Researcher: A proline stands out in a loop just ahead of a helix on our target, an ACT domain-containing protein from Acetobacteraceae.

The target sequence is: MCDPVLVPVRFSVLAESSPGLLPRLLQPLAKRDLTVDAMTARREGCDMRVELVLEAMPAEMVHLVAGNLGQVIGVMEVRVDTGSALKLVA

The starting 90-residue minibinder is: MKKLSKEFLKQLEKAYKLGEKVLSGKEDIKKMRKEFPLEEAWEKWEKMPKELLKFAGDISVDFRGYSARDLQLLIFAEEAKKIAKEIKKN

Here is the predicted structure of the unmutated complex.
């Protein structure tokens, strides 16, 4: 219909560390041909903390991707930050 | 299983060395997509012996400005590096 509304978004995921976790977390974004402007992942004991930042994501996809992330085996928490409060720190 | 190490190790080394070149800016990611297609990466990962996969989950990443599909390739390459190092210890 019209061009999609694009918003900055940060997905923050806490998940049990396991082989292939990070590619599986990326699959919902890959299926949608999304560009990830920043990705970090750090091990915290048996867990991983993963951040995915997209500067210009179609707003209608945000909740779909968040739901998909929450269904990945081992994921314990998904947080979504959107809107003008999200700023890129160089 | 034991005979897979030799050919398998060569494949792992090809993947992670290409990924290192892409991350350092010495190679175009198009070459990685061509020589190490994402579909083949998933297939190899699914067939990976579980004894080797335990070495893959200990990574930290900080990637910027890649498509989610390209990130999946780069992460598979980083995990392959860990596995290849463990195989070569023997």
């Amino acid at each position: 219909m019209c061009d999609p509304v694009l918003v900055p978004v940060r997905f923050s995921v806490l998940a049990e560390s396991s082989p292939g976790l990070l590619p599986r977390l990326l699959q919902p974004l890959a299926k949608r041909d999304l560009t990830v402007d920043a990705m970090t992942a750090r091990r915290e004991g048996c867990d991983m903390r993963v951040e995915l930042v997209l500067e210009a994501m179609p707003a209608e996809m945000v909740h779909l991707v968040a739901g998909n992330l929450g269904q990945v085996i081992g994921v314990m928490e998904v947080r979504v930050d959107t809107g003008s409060a999200l700023k890129l720190v160089a | 299983m034991k005979k897979l190490s030799k050919e398998f190790l060569k494949q792992l080394e090809k993947a992670y060395k290409l990924g290192e070149k892409v991350l350092s800016g010495k190679e175009d990611i198009k070459k990685m997509r061509k020589e190490f297609p994402l579909e083949e990466a998933w297939e190899k990962w699914e067939k990976m012996p579980k004894e080797l996969l335990k070495f893959a989950g200990d990574i930290s990443v900080d990637f910027r400005g890649y498509s989610a599909r390209d990130l999946q390739l780069l992460i598979f390459a980083e995990e392959a590096k860990k596995i290849a190092k463990e195989i070569k210890k023997n």

Modeller: Every structure and binding outcome here is computed, not measured. Each mutant alters the template, meaning the best binder so far.

Researcher: What does L53K+K54E+S60A do? Binder Leu53 rests on target Pro19, Lys54 grazes it, and Ser60 brushes target Ala41, Arg42 and Arg43.

Modeller: The modelled interface improves, and this becomes the template. Lys53 and Glu54 both lie against Pro19, while binder Trp45 reaches target Gly20 and binder Val61 reaches target Leu22. A closer fit around the proline's loop may explain it.

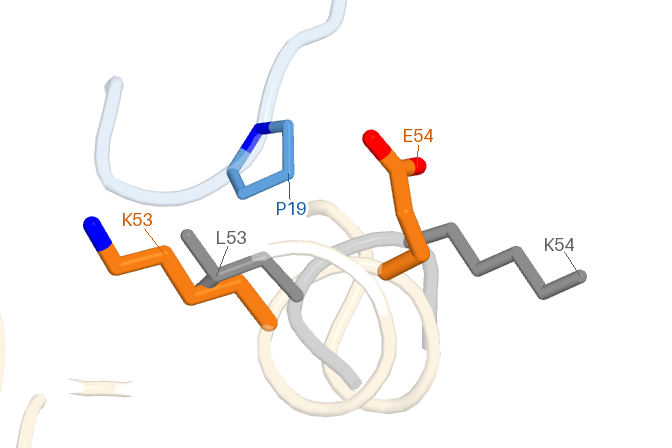
L53K+K54E beside target Pro19, with old side chains gray, new ones orange and target residues blue. These views use one predicted model apiece and draw its polar contacts as dashes; the text follows the consensus of the predictions, so the two can differ.

Researcher: And W42V+E54L+F76W? Binder Trp42 covers target Pro23 and Arg24, Glu54 meets Pro19, and Phe76 meets Pro23.

Modeller: Predicted binding is greatly reduced. None of the replacements keeps a steady contact, and binder Val61 loses its backbone hydrogen bond to target Ala41. Uncovering the prolines is probably costly, since their rings offer good nonpolar surfaces.

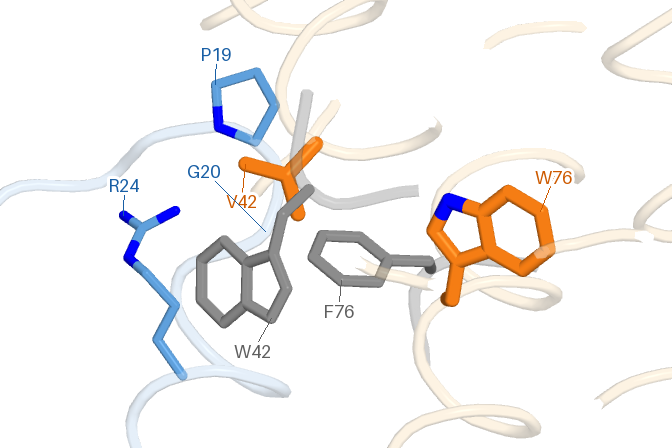
W42V+F76W near target Pro19, Gly20 and Arg24, with the old binder laid onto the new pose.

Researcher: What about G65N+S67W+I75K? Binder Gly65 pairs with the backbone of target Val36 and Asp37, Ser67 skims target Leu34 to Val36, and Ile75 contacts target Leu22, Pro23 and Met39.

Modeller: It is predicted to be very damaging, leaving no reliable binding arrangement. Lys75 would bring charge into a hydrophobic patch, a plausible but unisolated cause.

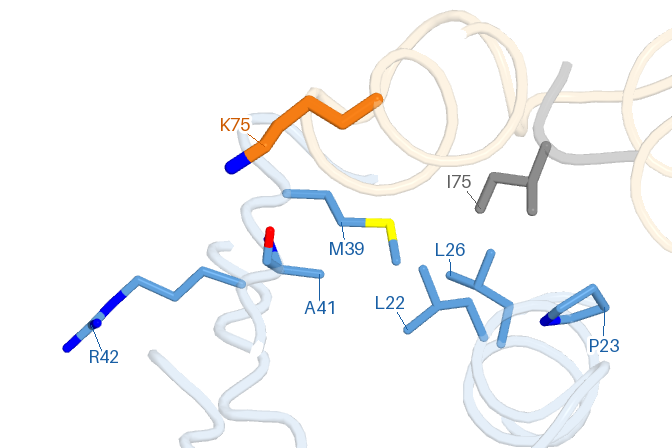
I75K laid onto the earlier pose, near target Leu22, Pro23 and Met39.

Researcher: How does K50E+G65N+R69K fare? Binder Lys50 has no steady contact, Gly65 makes those backbone bonds, and Arg69 leans on target Ala30.

Modeller: The modelled interaction gets stronger, and all three mutations carry forward. Lys69 keeps Ala30 and forms a salt bridge with target Asp33, as arginine did in the starting design. Restoring it may be the benefit. Glu50 makes no lasting contact, and Asn65 preserves the pairing, so it probably did not cause the previous loss.

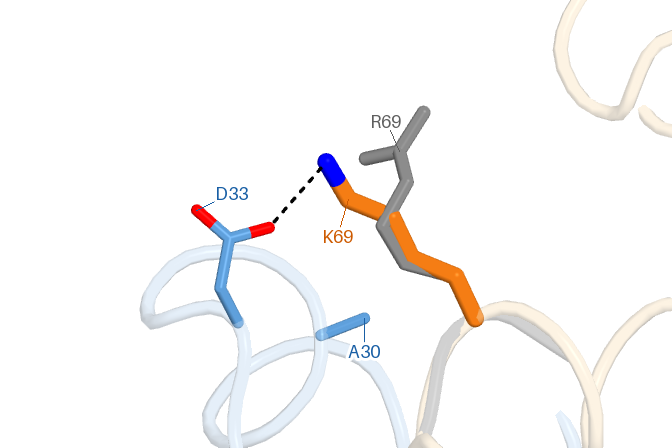
R69K beside target Ala30 and Asp33.

Researcher: What happens with G57K+Y66M+L71I? Binder Gly57 has no steady partner, Tyr66 bonds to target Val36's backbone, and Leu71 sits against target Leu26, Val36 and Met39.

Modeller: The modelled interface deteriorates sharply, and the binder's placement becomes uncertain. Isoleucine branches closer to the backbone than leucine, so it may fit this hydrophobic patch poorly.

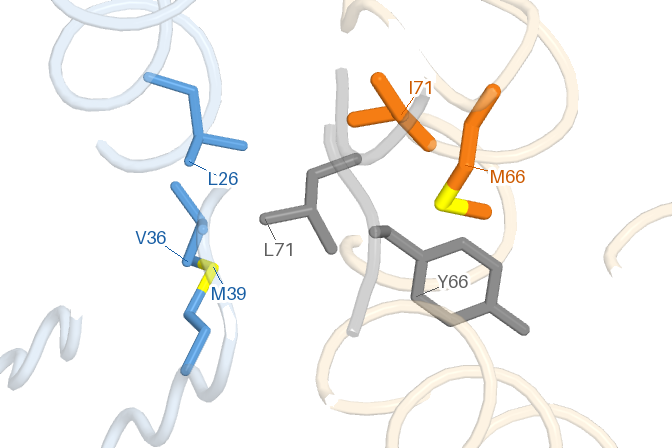
Y66M+L71I with target Leu26, Val36 and Met39.

Researcher: And I59V+S67M+A68D? Binder Ile59 and Ser67 touch the target only lightly, while Ala68 nestles against target Leu29 and Ala30 and bonds to Leu34's backbone.

Modeller: Predicted binding is severely reduced, with no dependable complex. The likeliest reason is Asp68, whose charge would be expensive to bury among nonpolar groups.

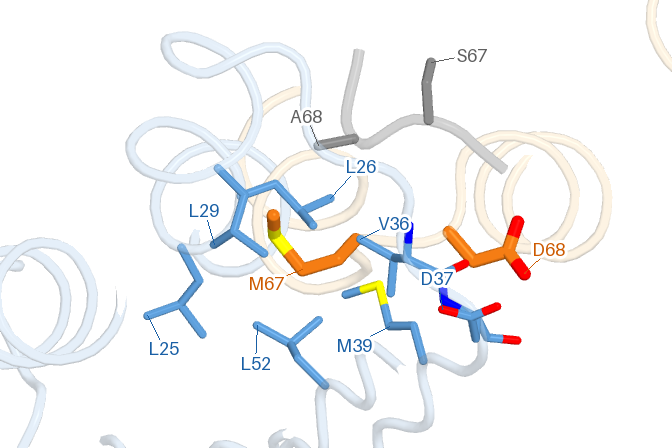
S67M+A68D laid onto the earlier pose, near target Leu26, Leu29 and Val36.

Researcher: What of F55Y+G57K+Y66M? Binder Phe55 and Gly57 lack steady contacts, and Tyr66 pairs with target Val36.

Modeller: This mutant is predicted to be advantageous and becomes the template. Lys57 makes a backbone hydrogen bond to target Ser17 and lies along Ser18 and Pro19, which probably helps. Binder Glu54 and Ile59 regain target Pro19 and Leu22, respectively. Met66 keeps the pairing, and Tyr55 has no steady partner. This also casts suspicion on L71I in the earlier mutant sharing G57K+Y66M.

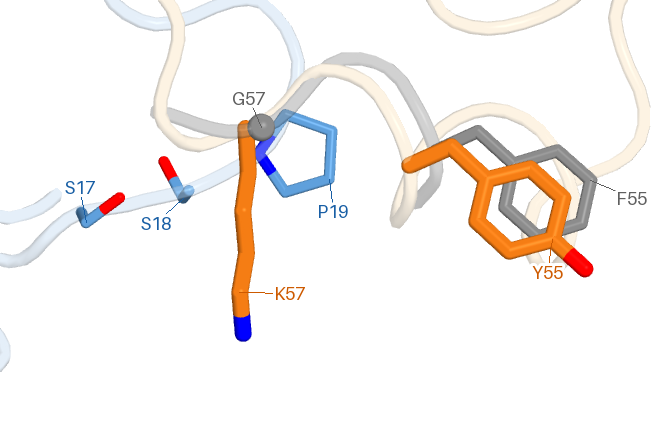
F55Y+G57K beside target Ser17, Ser18 and Pro19.

Researcher: How about K57W+D62S+M66W? Binder Lys57 holds that loop, Asp62 grazes target Met39 and Thr40, and Met66 pairs with target Val36.

Modeller: The modelled interaction gets much weaker. Trp57 keeps the loop and adds target Arg43, and Ser62 and Trp66 retain their predecessors' contacts. However, binder Val61 loses its packing against target Leu22, Met39 and Thr40. The added bulk may shift the binder's strand.

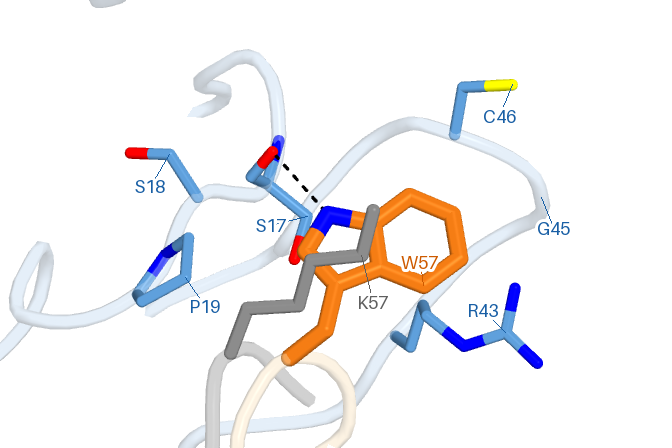
K57W with target Ser17, Ser18, Pro19 and Arg43.

Researcher: And K57E+N65G+K69S? Binder Lys57 lines the target loop, Asn65 pairs with target Val36 and Asp37, and Lys69 bridges to target Asp33.

Modeller: That is predicted to be highly damaging. Glu57 loses the bond to target Ser17, Ser69 loses the salt bridge, and binder Glu54 leaves target Pro19. Gly65 still pairs, so the other two mutations seem likelier causes.

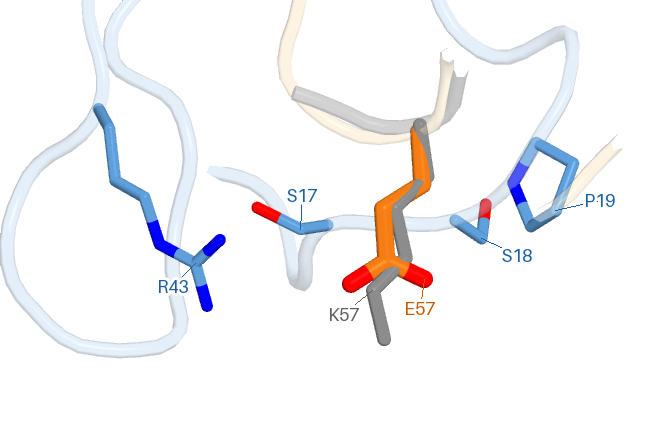
K57E with target Ser17, Ser18, Pro19 and Arg43.

Researcher: What does K44L+K57Q+M66K do? Binder Lys44 has no steady contact, while Lys57 and Met66 meet the target's loop and strand.

Modeller: Predicted binding is reduced. The mutated positions behave as before, yet binder Trp42, Glu54 and Ile59 lose target Arg24, Pro19 and Leu22, respectively. The local contacts don't explain those losses.

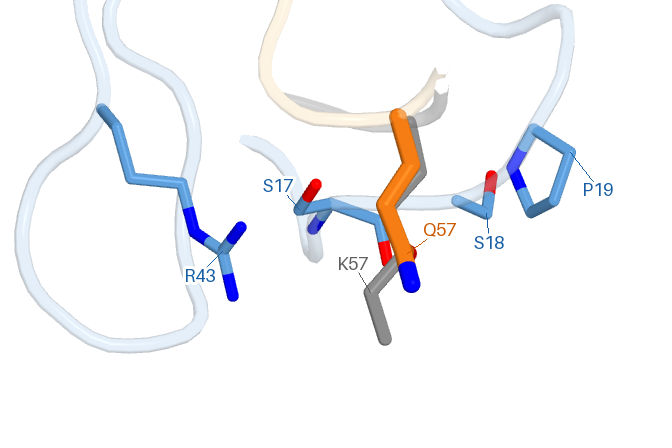
K57Q with target Ser17, Ser18, Pro19 and Arg43.

Researcher: What about W45E+K53L+M66Y? Binder Trp45 covers target Pro19 and Gly20, Lys53 also meets Pro19, and Met66 bonds to target Val36.

Modeller: The modelled interface deteriorates badly, with no credible docking. Leu53 and Tyr66 both appear in the starting design, which points toward W45E and its exchange of a broad ring for a charge.

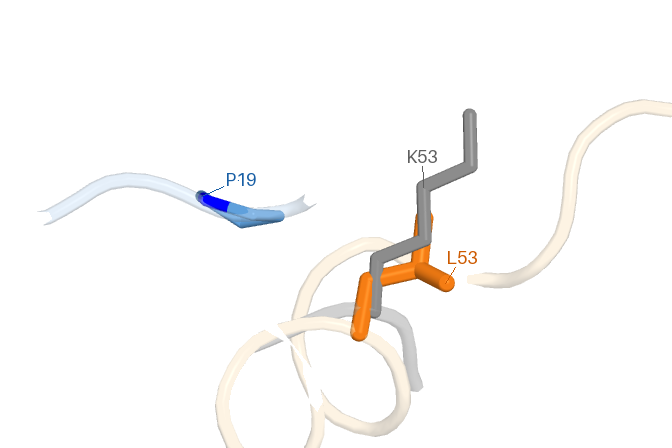
K53L laid onto the earlier pose, beside target Pro19.

Researcher: And W42R+D62A+F76L? Binder Trp42 and Phe76 share target Pro23, Trp42 also meets Arg24, and Asp62 skims the target strand.

Modeller: The modelled interaction gets far weaker, and no trustworthy arrangement emerges. Pro23 would lose both aromatic partners, and binder Arg42 might repel target Arg24.

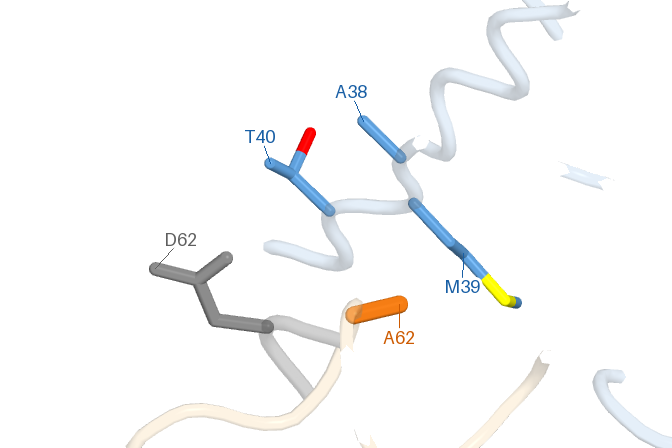
D62A beside target Ala38, Met39 and Thr40.

Researcher: How does N65G+M66Y+A68V fare? Binder Asn65 and Met66 pair with the target strand, and Ala68 sits against target Leu29 and Ala30.

Modeller: It is predicted to be damaging. Val68 adds packing with target Leu26 and Leu34, and Tyr66 stays paired, but Gly65 loses its bond to target Val36 and binder Ile59 leaves target Leu22. Glycine makes that bond in other designs, so the larger valine may be nudging the strand aside.

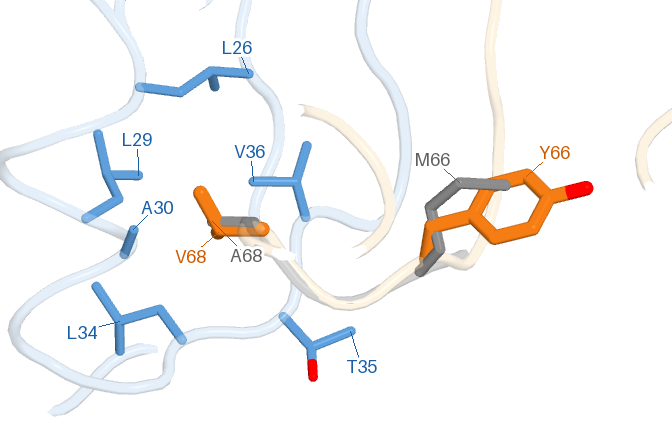
M66Y+A68V with target Leu26, Leu29, Ala30, Leu34 and Val36.

Researcher: What of D58M+Q72L+F76S? Binder Asp58 bonds to target Ser17 and bridges to Arg43. Gln72 hydrogen-bonds to target Gln27 and Pro23's backbone, and Phe76 rests on that proline.

Modeller: Predicted binding is drastically reduced, leaving the complex unresolved. Methionine and leucine cannot reproduce those polar side-chain bonds, and serine offers little cover for proline, so each could contribute.

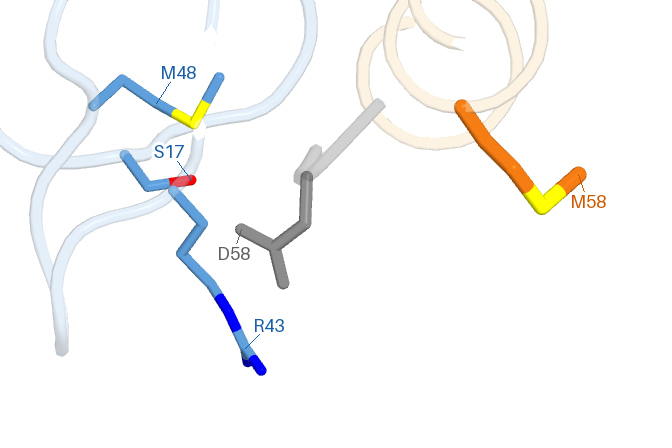
D58M laid onto the earlier pose, near target Ser17, Arg43 and Met48.

Researcher: And K57E+M66Y+K69Q? Binder Lys57, Met66 and Lys69 engage target Ser17, Val36 and Asp33, respectively.

Modeller: The modelled interface deteriorates greatly, without a reliable placement. Both mutants that replace these two lysines fare poorly, suggesting that the loop contact, the salt bridge or both matter.

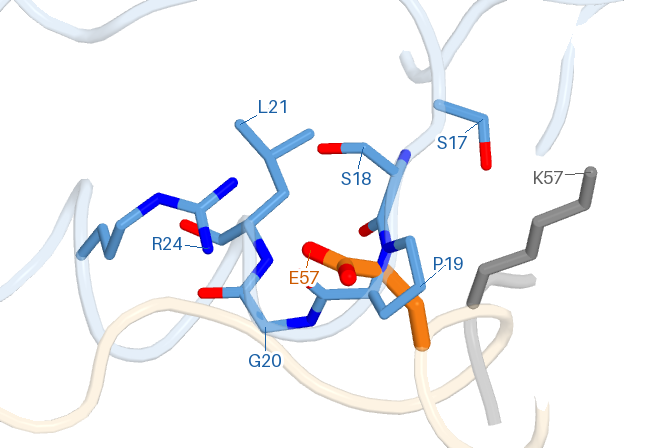
K57E laid onto the earlier pose, near target Ser17, Pro19 and Arg24.

Researcher: What happens with K57F+V61P+S67P? Binder Lys57 lines the loop, Ser67 brushes target Leu34 and Thr35, and Val61 contacts target Leu22, Met39 and Thr40 while pairing with Ala41.

Modeller: It is predicted to be severely damaging, giving no convincing complex. Proline lacks the backbone hydrogen used in strand pairing, so two of them probably disrupt the binder's strand.

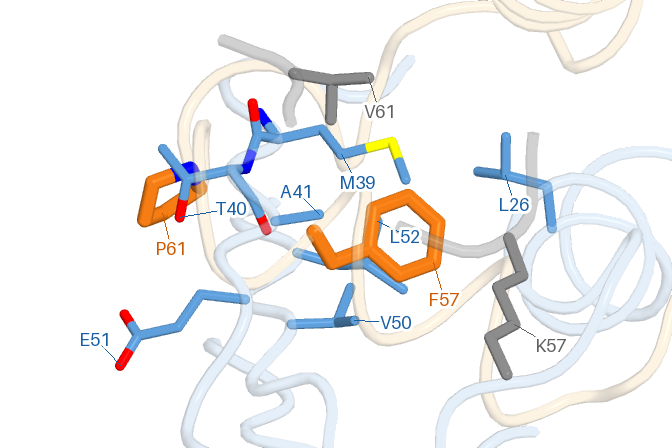
K57F+V61P laid onto the earlier pose, near target Met39, Thr40 and Ala41.

Researcher: Which design is best overall?

Modeller: The template carrying K50E+L53K+K54E+F55Y+G57K+S60A+G65N+Y66M+R69K. Its predicted binding is greatly improved over the start, and its interface is modelled with confidence.

Its sequence is: MKKLSKEFLKQLEKAYKLGEKVLSGKEDIKKMRKEFPLEEAWEKWEKMPEELKEYAKDIAVDFRNMSAKDLQLLIFAEEAKKIAKEIKKN

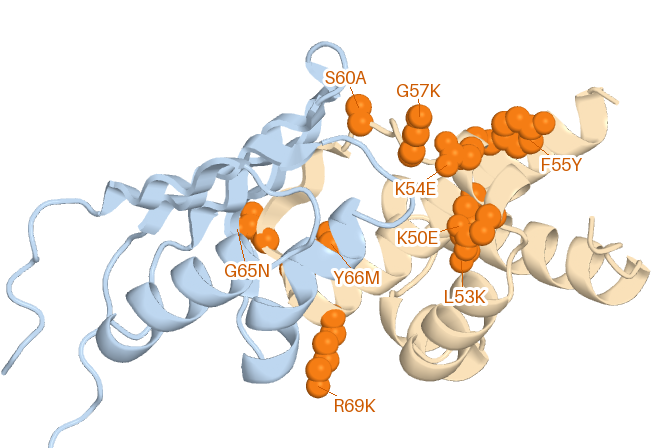
The final complex, with the target pale blue, the binder pale orange and side chains that differ from the start as orange spheres.

Researcher: What does this target want from a binder?

Modeller: The mutations come in groups, so individual preferences are inferred. The predictions favor a binder strand whose positions 61, 63, 65 and 66 pair with the target backbone between Val36 and Ala41. Alongside, nonpolar binder Val61, Leu71 and Ile75 cover target Leu22, Leu26 and Met39, while the small binder Ala68 fits against target Leu29 and Ala30.

They also favor covered prolines: binder Trp42 and Phe76 on target Pro23, and binder Trp45 with the long side chains of Lys53, Glu54 and Lys57 on target Pro19. Binder Asp58, Lys69 and Gln72 supply polar partners for target Arg43, Asp33 and Gln27, respectively.

They argue against charge in the hydrophobic patch, proline in the strand, extra bulk at binder position 68, isoleucine at 71, and removing those aromatic or polar partners.